A tyrosine on one of the target's helices, next to an aspartate and near a glutamate, was touched by two loops of the starting nanobody. The target was a tetratrico peptide repeat group 5 domain-containing protein from Thermoprotei. No binder was made or tested, and all structures and binding effects are predictions.

Target sequence: MDIEKLIEEGYRRPDHELEDYFRKLYEEFNDDPRIVYEYANVLDYLGKEREAIPLYREALRKGVSGKRHDMCLVQLASSLRLVGDFRESYEILSNLFHGTKEPSSLLFLSLTLVSLNKMDEAFCLMFRYILGKNEGFLEDYRRALTQYIDEICKNQGNI

Starting nanobody: QVQLVESGGGLVQAGGSLKVSCAASGRTKSPGAMAWFRQAPGKEREFVSGIAWDGSTEYADSVKGRFTISRDNTKNTVSLQMDSLKPEDTAVYYCAASKRFDPDLSDLEQYHYWGQGTQVTVSS

Predicted complex (target, then binder):
């Protein structure tokens, strides 16, 4: 049977059936990192982040790829932050953001920086990212705001 | 279980603007993706706009440039600002949410929670 079809059939189940359905898929198909990732995601969705963490790690170790790979790193880091493992969350998101510049990693990196009590770093990171966007409302102010942010954030890294 | 409640529908003249909102409740964690679909009488439910967990958006071609989707994760709400409304925009507008973290935003089958709908009527 198509693995992607089995995954989608699972998601159509009521919430109280999700964990059991995906656990049984995992028991049968855990050689497929897509199944491992989706089981972790279901546990995360149900608020069981501590249980999801080892499964996210397993999916990465088994070579989950494509869009699921980046999402797996982001979700692992998010779960780590929520259970209080802020330093590992930071390391994952920092490597992902600086390596790929993916916008979702920046959002989660900012949350982790706040959890590390580094709000000035989070502010500077997010503001510089916004200034880099090609948005019409920025057109008249980008130069001035960039100068102000460079002054305010001179001891914080650049994007 | 997640419950979705739409609001803000109504009657508006062509060329006017209207904002519909959807509140999600029943969980502490925001859904991974939320979307608006619409259904005119005698027609199938069609995709209007969706917003992913990372804030990226999609729009049906028929509404691009006129509608803007936005999300407030602190209130678990999604809103659709509808400008330059046309009579063909008349429909019941449904809020939808996905259990998947990153669904295909335009795929109706990947949404698992649906609101009751709010009527938008655009008169000429």
């Amino acid at each position: 049977m198509d693995i992607e079809k089995l995954i989608e059939e699972g998601y159509r189940r009521p919430d109280h059936e999700l964990e059991d359905y995906f656990r049984k898929l995992y028991e049968e198909f855990n050689d497929d990192p897509r199944i491992v990732y989706e089981y972790a995601n279901v546990l995360d969705y149900l608020g069981k982040e501590r249980e999801a963490i080892p499964l996210y790690r397993e999916a990465l170790r088994k070579g989950v790829s494509g869009k699921r790979h980046d999402m797996c790193l982001v979700q692992l880091a998010s779960s780590l932050r929520l259970v209080g493992d802020f330093r590992e969350s930071y390391e994952i998101l920092s490597n992902l953001f600086h390596g790929t510049k993916e916008p979702s990693s920046l959002l989660f990196l900012s949350l982790t920086l706040v959890s590390l009590n580094k709000m000035d770093e989070a502010f500077c990171l997010m503001f510089r990212y916004i200034l880099g966007k090609n948005e019409g409302f920025l057109e008249d102010y980008r130069r001035a705001l960039t100068q102000y942010i460079d002054e305010i954030c001179k001891n914080q890294g650049n994007i | 279980q997640v419950q979705l409640v739409e609001s803000g529908g109504g009657l508006v003249q062509a060329g006017g603007s209207l904002k519909v909102s959807c509140a999600a409740s029943g969980r502490t964690k925001s859904p991974g993706a939320m979307a608006w679909f619409r259904q005119a009488p005698g027609k199938e439910r069609e995709f209007v706009s969706g917003i992913a967990w990372d804030g990226s958006t999609e729009y049906a071609d028929s509404v691009k440039g006129r509608f803007t989707i936005s999300r407030d994760n602190t209130k678990n709400t999604v809103s659709l600002q509808m400008d330059s409304l046309k009579p063909e925009d008349t429909a019941v507008y449904y809020c939808a949410a996905s259990k998947r973290f990153d669904p295909d935003l335009s795929d109706l089958e990947q949404y698992h929670y649906w609101g009751q709908g709010t009527q938008v009527t655009v008169s000429s």

With each chain numbered sequentially, that tyrosine was Tyr45. In the binder's CDR1, Arg27 lay against it and Lys29 paired with target Asp44 and Glu49. Binder Trp53 (CDR2) and Phe101 (CDR3) covered a patch around target Met71, while Lys99 and Arg100 of CDR3 met further acidic residues. All mutations were in the binder.

## Design 1

Leucine in place of Pro31, with glutamate in place of Leu108, was predicted to boost binding. Leu31 in CDR1 packed against target Tyr45, whereas proline had made no lasting contact. Position 108 stayed off the target. The new nonpolar contact may have helped, but the mutations were not separated. Both were carried forward.

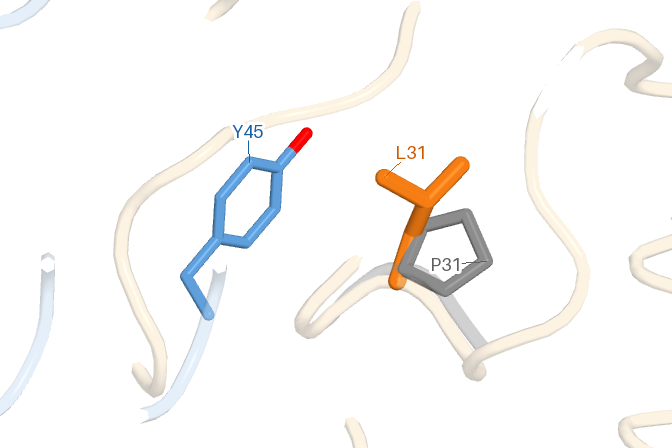
Leucine (orange) in place of Pro31 (gray), with target Tyr45 (blue). These views use one predicted model apiece and draw its polar contacts as dashes; the text counts only contacts that most of the models share.

## Design 2

Proline in place of Gly32 was strongly disfavored by the calculation. Neither residue contacted the target steadily, but binder Leu31 left target Tyr45, and binder Phe101 left target Gln75. A rigid proline may have reshaped CDR1 and shifted its neighbors. Design 1 remained the best design so far.

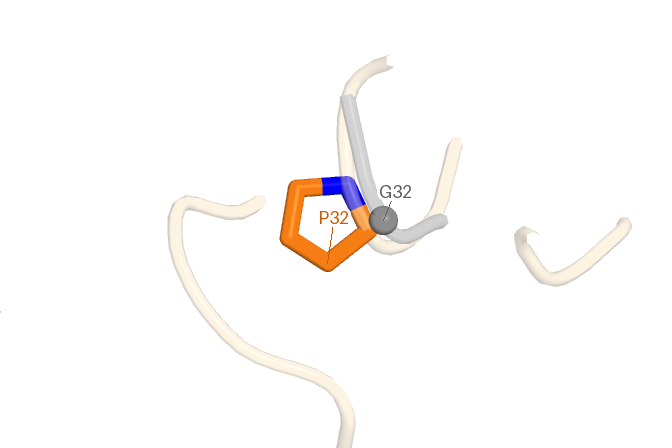
Proline in place of Gly32, with no target residue near enough to draw.

## Design 3

With valine in place of Lys29 and leucine in place of Phe101, the nanobody was predicted to bind much more weakly. Valine gave up the salt bridges to target Asp44 and Glu49 and a hydrogen bond to the Asp44 backbone. Leu101 kept target Met71 and Gln75 but lost Val74. Both the missing charge and the smaller side chain could have contributed.

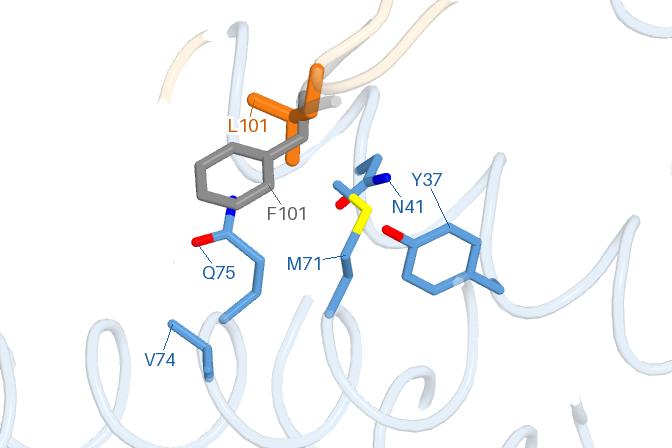
Leucine in place of Phe101, with target Met71, Val74 and Gln75.

## Design 4

Lysine in place of Arg27, asparagine in place of Leu31 and valine in place of Phe101 were together predicted to diminish binding. Both CDR1 positions lost their hold on target Tyr45. Val101 touched target Asn41 and Gln75 but did not reach Met71 or Val74, suggesting poorer packing in both areas.

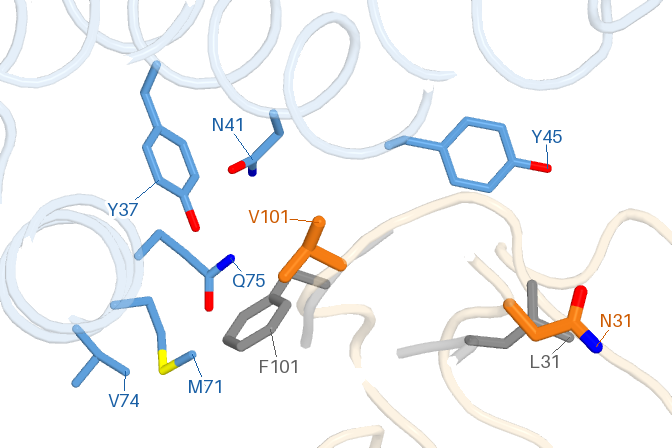
Valine in place of Phe101 and asparagine in place of Leu31, with target Asn41, Tyr45, Met71, Val74 and Gln75.

## Design 5

Serine in place of Gly32, with leucine in place of Glu108, was heavily disfavored by the calculation. No reliable binding arrangement emerged. Neither replaced residue had held the target, so direct contacts did not explain the loss.

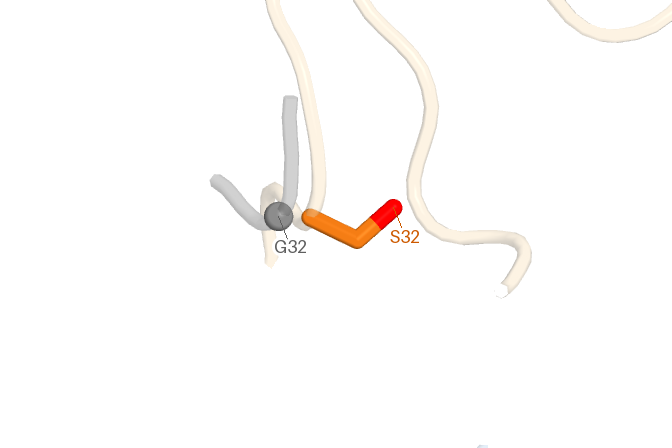
Serine in place of Gly32, overlaid on the earlier design's pose.

## Design 6

Lysine in place of Arg27 and valine in place of Leu31 left predicted binding about the same. Lys27 lost the packing and backbone hydrogen bond to target Tyr45, and Val31 only grazed that residue. Binder Phe101 picked up target Asp44 and Tyr45, perhaps compensating. The mutations were not kept.

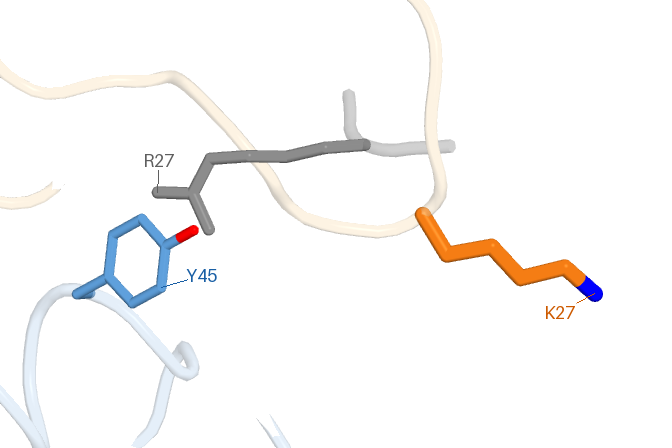
Lysine in place of Arg27, with target Tyr45.

## Design 7

Phenylalanine in place of Arg100 and tyrosine in place of Asp104 were predicted to diminish binding sharply. In CDR3, Arg100 had rested on target Tyr11 and paired with Glu38, despite the like charge of target Arg68 nearby. Asp104 had only brushed target Lys67. The variant could not be placed with confidence, so the loss of arginine's charge was only a plausible cause.

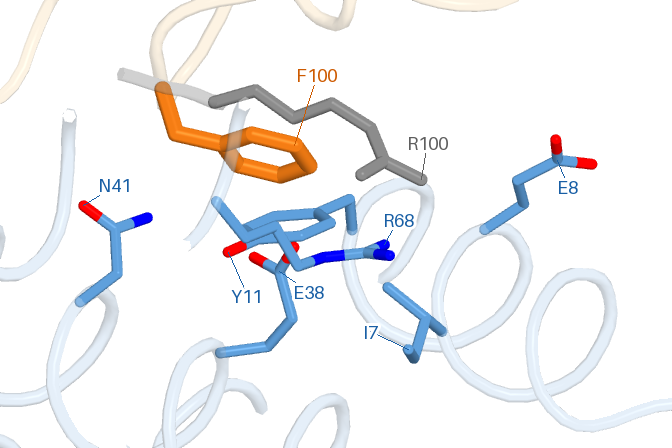
Phenylalanine in place of Arg100, overlaid on the earlier pose, with target Tyr11, Glu38 and Arg68.

## Design 8

The combination of tryptophan in place of Arg27, proline in place of Asp102 and arginine in place of Pro103 was predicted to bind far more weakly. Its position on the target was uncertain. Arg27 had held target Tyr45, and Asp102 had touched target Met71 and formed a salt bridge with Lys67. Removing an acid and adding a base beside that lysine may have been unfavorable.

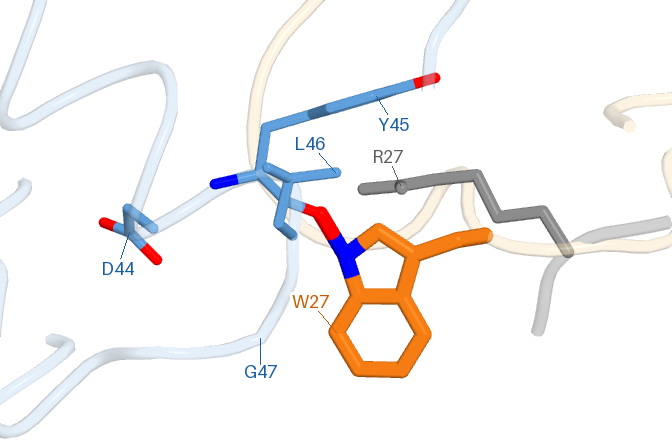
Tryptophan in place of Arg27, with target Asp44, Tyr45, Leu46 and Gly47.

## Design 9

Leucine in place of Met34 made little difference to predicted binding. Neither side chain at this CDR1 position engaged the target. Changes elsewhere may have offset each other: binder Leu31 left target Tyr45, for example, while binder Phe101 gained target Asn41. Design 1 was retained.

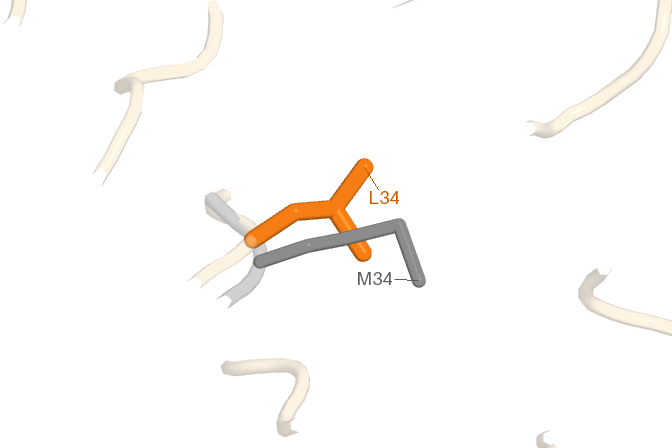
Leucine in place of Met34, with no target residue near enough to draw.

## Design 10

Asparagine in place of Arg100, isoleucine in place of Phe101 and proline in place of Asp102 were strongly disfavored by the calculation. No dependable complex was obtained. The mutations removed the charged partners of target Glu38 and Lys67 and the ring that had covered target Met71, Val74 and Gln75, any of which could have mattered.

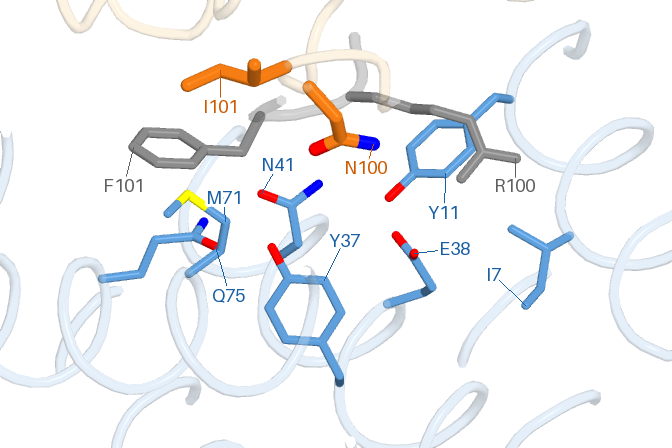
Asparagine in place of Arg100 and isoleucine in place of Phe101, overlaid on the earlier pose, with target Tyr11, Glu38, Met71 and Gln75.

## Design 11

With proline in place of Gly32, leucine in place of Met34 and serine in place of Asp104, the nanobody was predicted to bind more tightly. Pro32 took over from Leu31 in packing against target Tyr45, while binder Leu34 and Ser104 made no lasting contact. Binder Phe101 gained target Asn41 and Asp44, and binder Asp54 no longer sat near the like charge of target Glu102.

Proline alone had been strongly disfavored and Leu34 alone neutral, so the effect of proline apparently depended on its companions. All three mutations were carried forward.

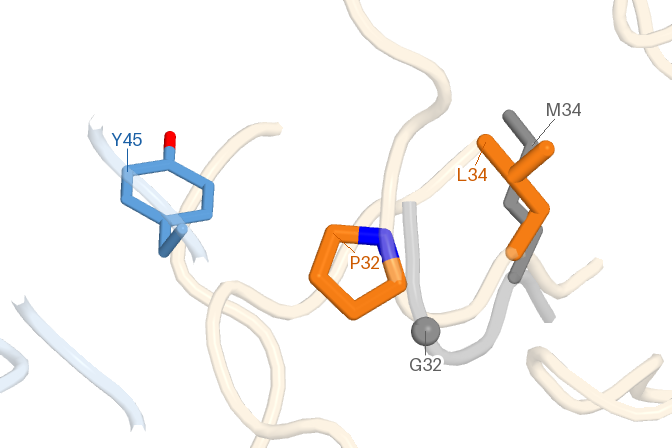
Proline in place of Gly32 and leucine in place of Met34, with target Tyr45.

## Design 12

Valine in place of Pro103 was favored by the calculation. Proline had scarcely reached target Lys67, whereas the valine backbone formed a hydrogen bond with it. New salt bridges also joined binder Arg100 to target Glu4 and binder Asp102 to target Arg68. Removing the proline ring probably let CDR3 settle better against these charged residues. This became the best design so far.

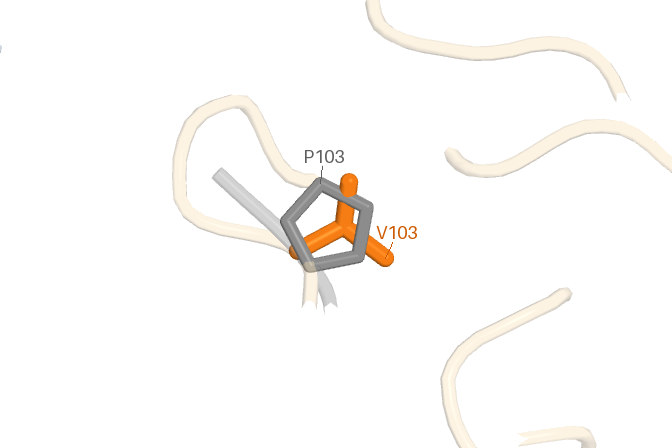
Valine in place of Pro103, with no target residue near enough to draw.

## Design 13

Glycine in place of Ser104 left predicted binding essentially unchanged. Only a glancing contact with target Lys67 disappeared, suggesting that the serine side chain contributed little. Serine was retained.

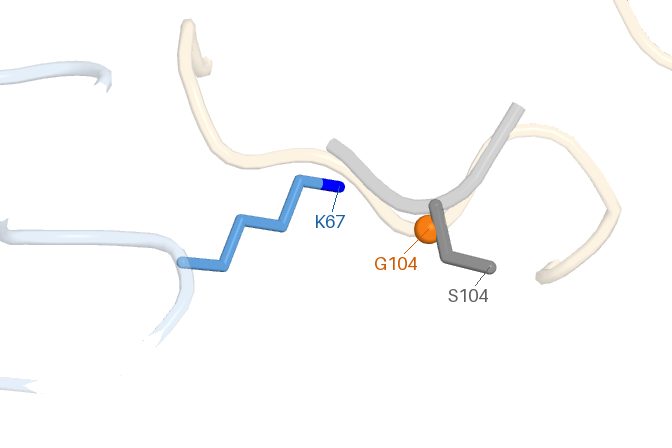
Glycine in place of binder Ser104, with target Lys67.

## Design 14

Glutamine in place of Phe101 was predicted to diminish binding. The ring had lain against target Asn41, Asp44, Tyr45 and Gln75, and glutamine kept only Asn41 and Gln75. A broad aromatic side chain apparently covered this surface better than a flexible amide, even though the surrounding residues were polar.

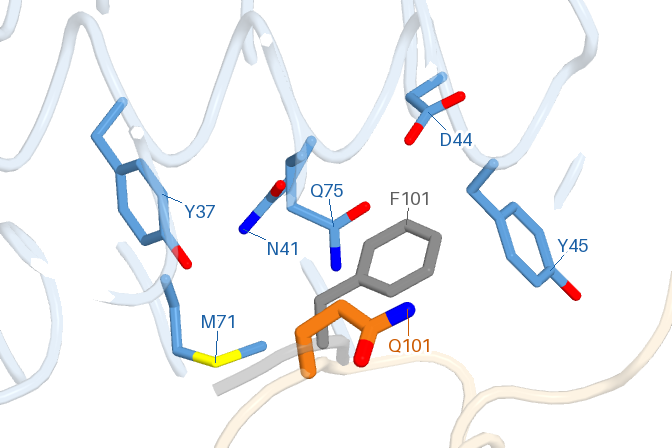
Glutamine in place of Phe101, with target Asn41, Asp44, Tyr45 and Gln75.

## Design 15

With alanine in place of Pro32, the design was predicted to bind more weakly. Alanine lost the packing against target Tyr45, and binder Asp102 left target Met71. In this background, proline seemed useful for its ring contact, its restraint of the loop, or both.

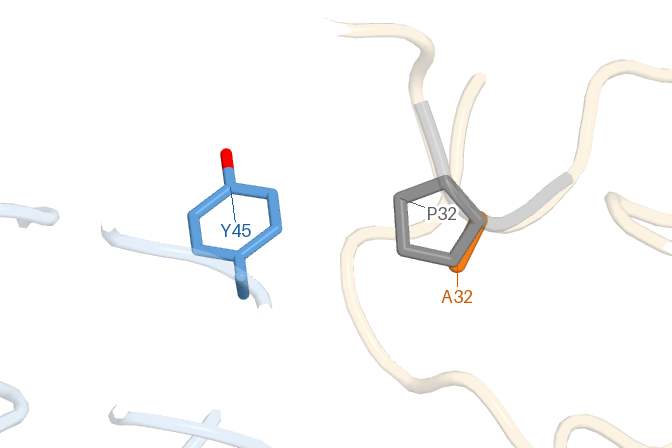
Alanine in place of Pro32, with target Tyr45.

## Design 16

Threonine in place of Lys29 and lysine in place of Leu31 were predicted to diminish binding greatly. Thr29 lost the bonds to target Asp44 and Glu49. Lys31 restored a salt bridge to Asp44 only, and binder Arg27 came away from target Tyr45. A lysine farther along the loop thus appeared unable to stand in for Lys29.

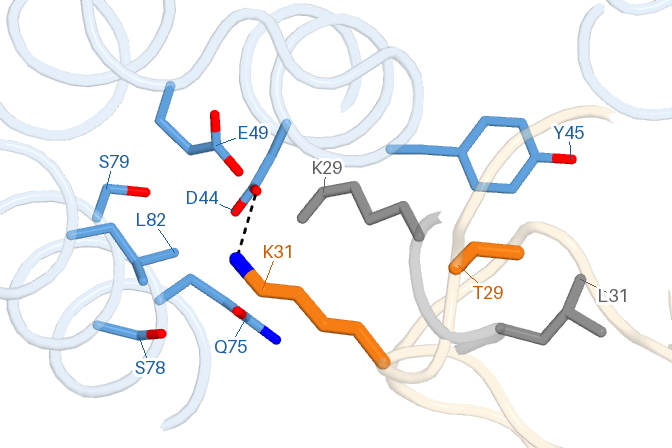
Threonine in place of Lys29 and lysine in place of Leu31, with target Asp44, Tyr45 and Glu49.

## The final design

Design 12 was the best overall and was predicted to bind far more tightly than the starting nanobody. It carried Leu31, Pro32, Leu34, Val103, Ser104 and Glu108.

Final sequence: QVQLVESGGGLVQAGGSLKVSCAASGRTKSLPALAWFRQAPGKEREFVSGIAWDGSTEYADSVKGRFTISRDNTKNTVSLQMDSLKPEDTAVYYCAASKRFDVSLSDEEQYHYWGQGTQVTVSS

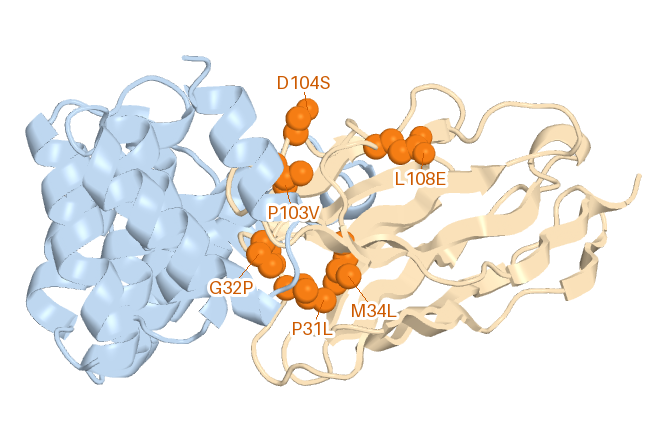
The final complex, with the target pale blue, the binder pale orange and the changed side chains as orange spheres.

The predictions favored positive side chains facing the target's acids: binder Lys29 at Asp44 and Glu49, and binder Arg100 at Glu4 and Glu38. Binder Asp102 supplied the opposite charge beside target Lys67 and Arg68. Every design that removed one of these charges was strongly disfavored, although each also carried other mutations. Binder Trp53, Asp54, Lys99, His112 and Tyr113 contributed contacts too, but were never varied.

Around target Tyr45, the predictions favored an aromatic ring at binder position 101 and proline at 32, the latter in the company of Leu34 and Ser104. They preferred valine to proline at 103, and tolerated glycine at 104 and the pairing of Lys27 with Val31. They argued against stripping the paired charges, replacing Phe101 with a smaller or polar side chain, and introducing Pro32 on its own.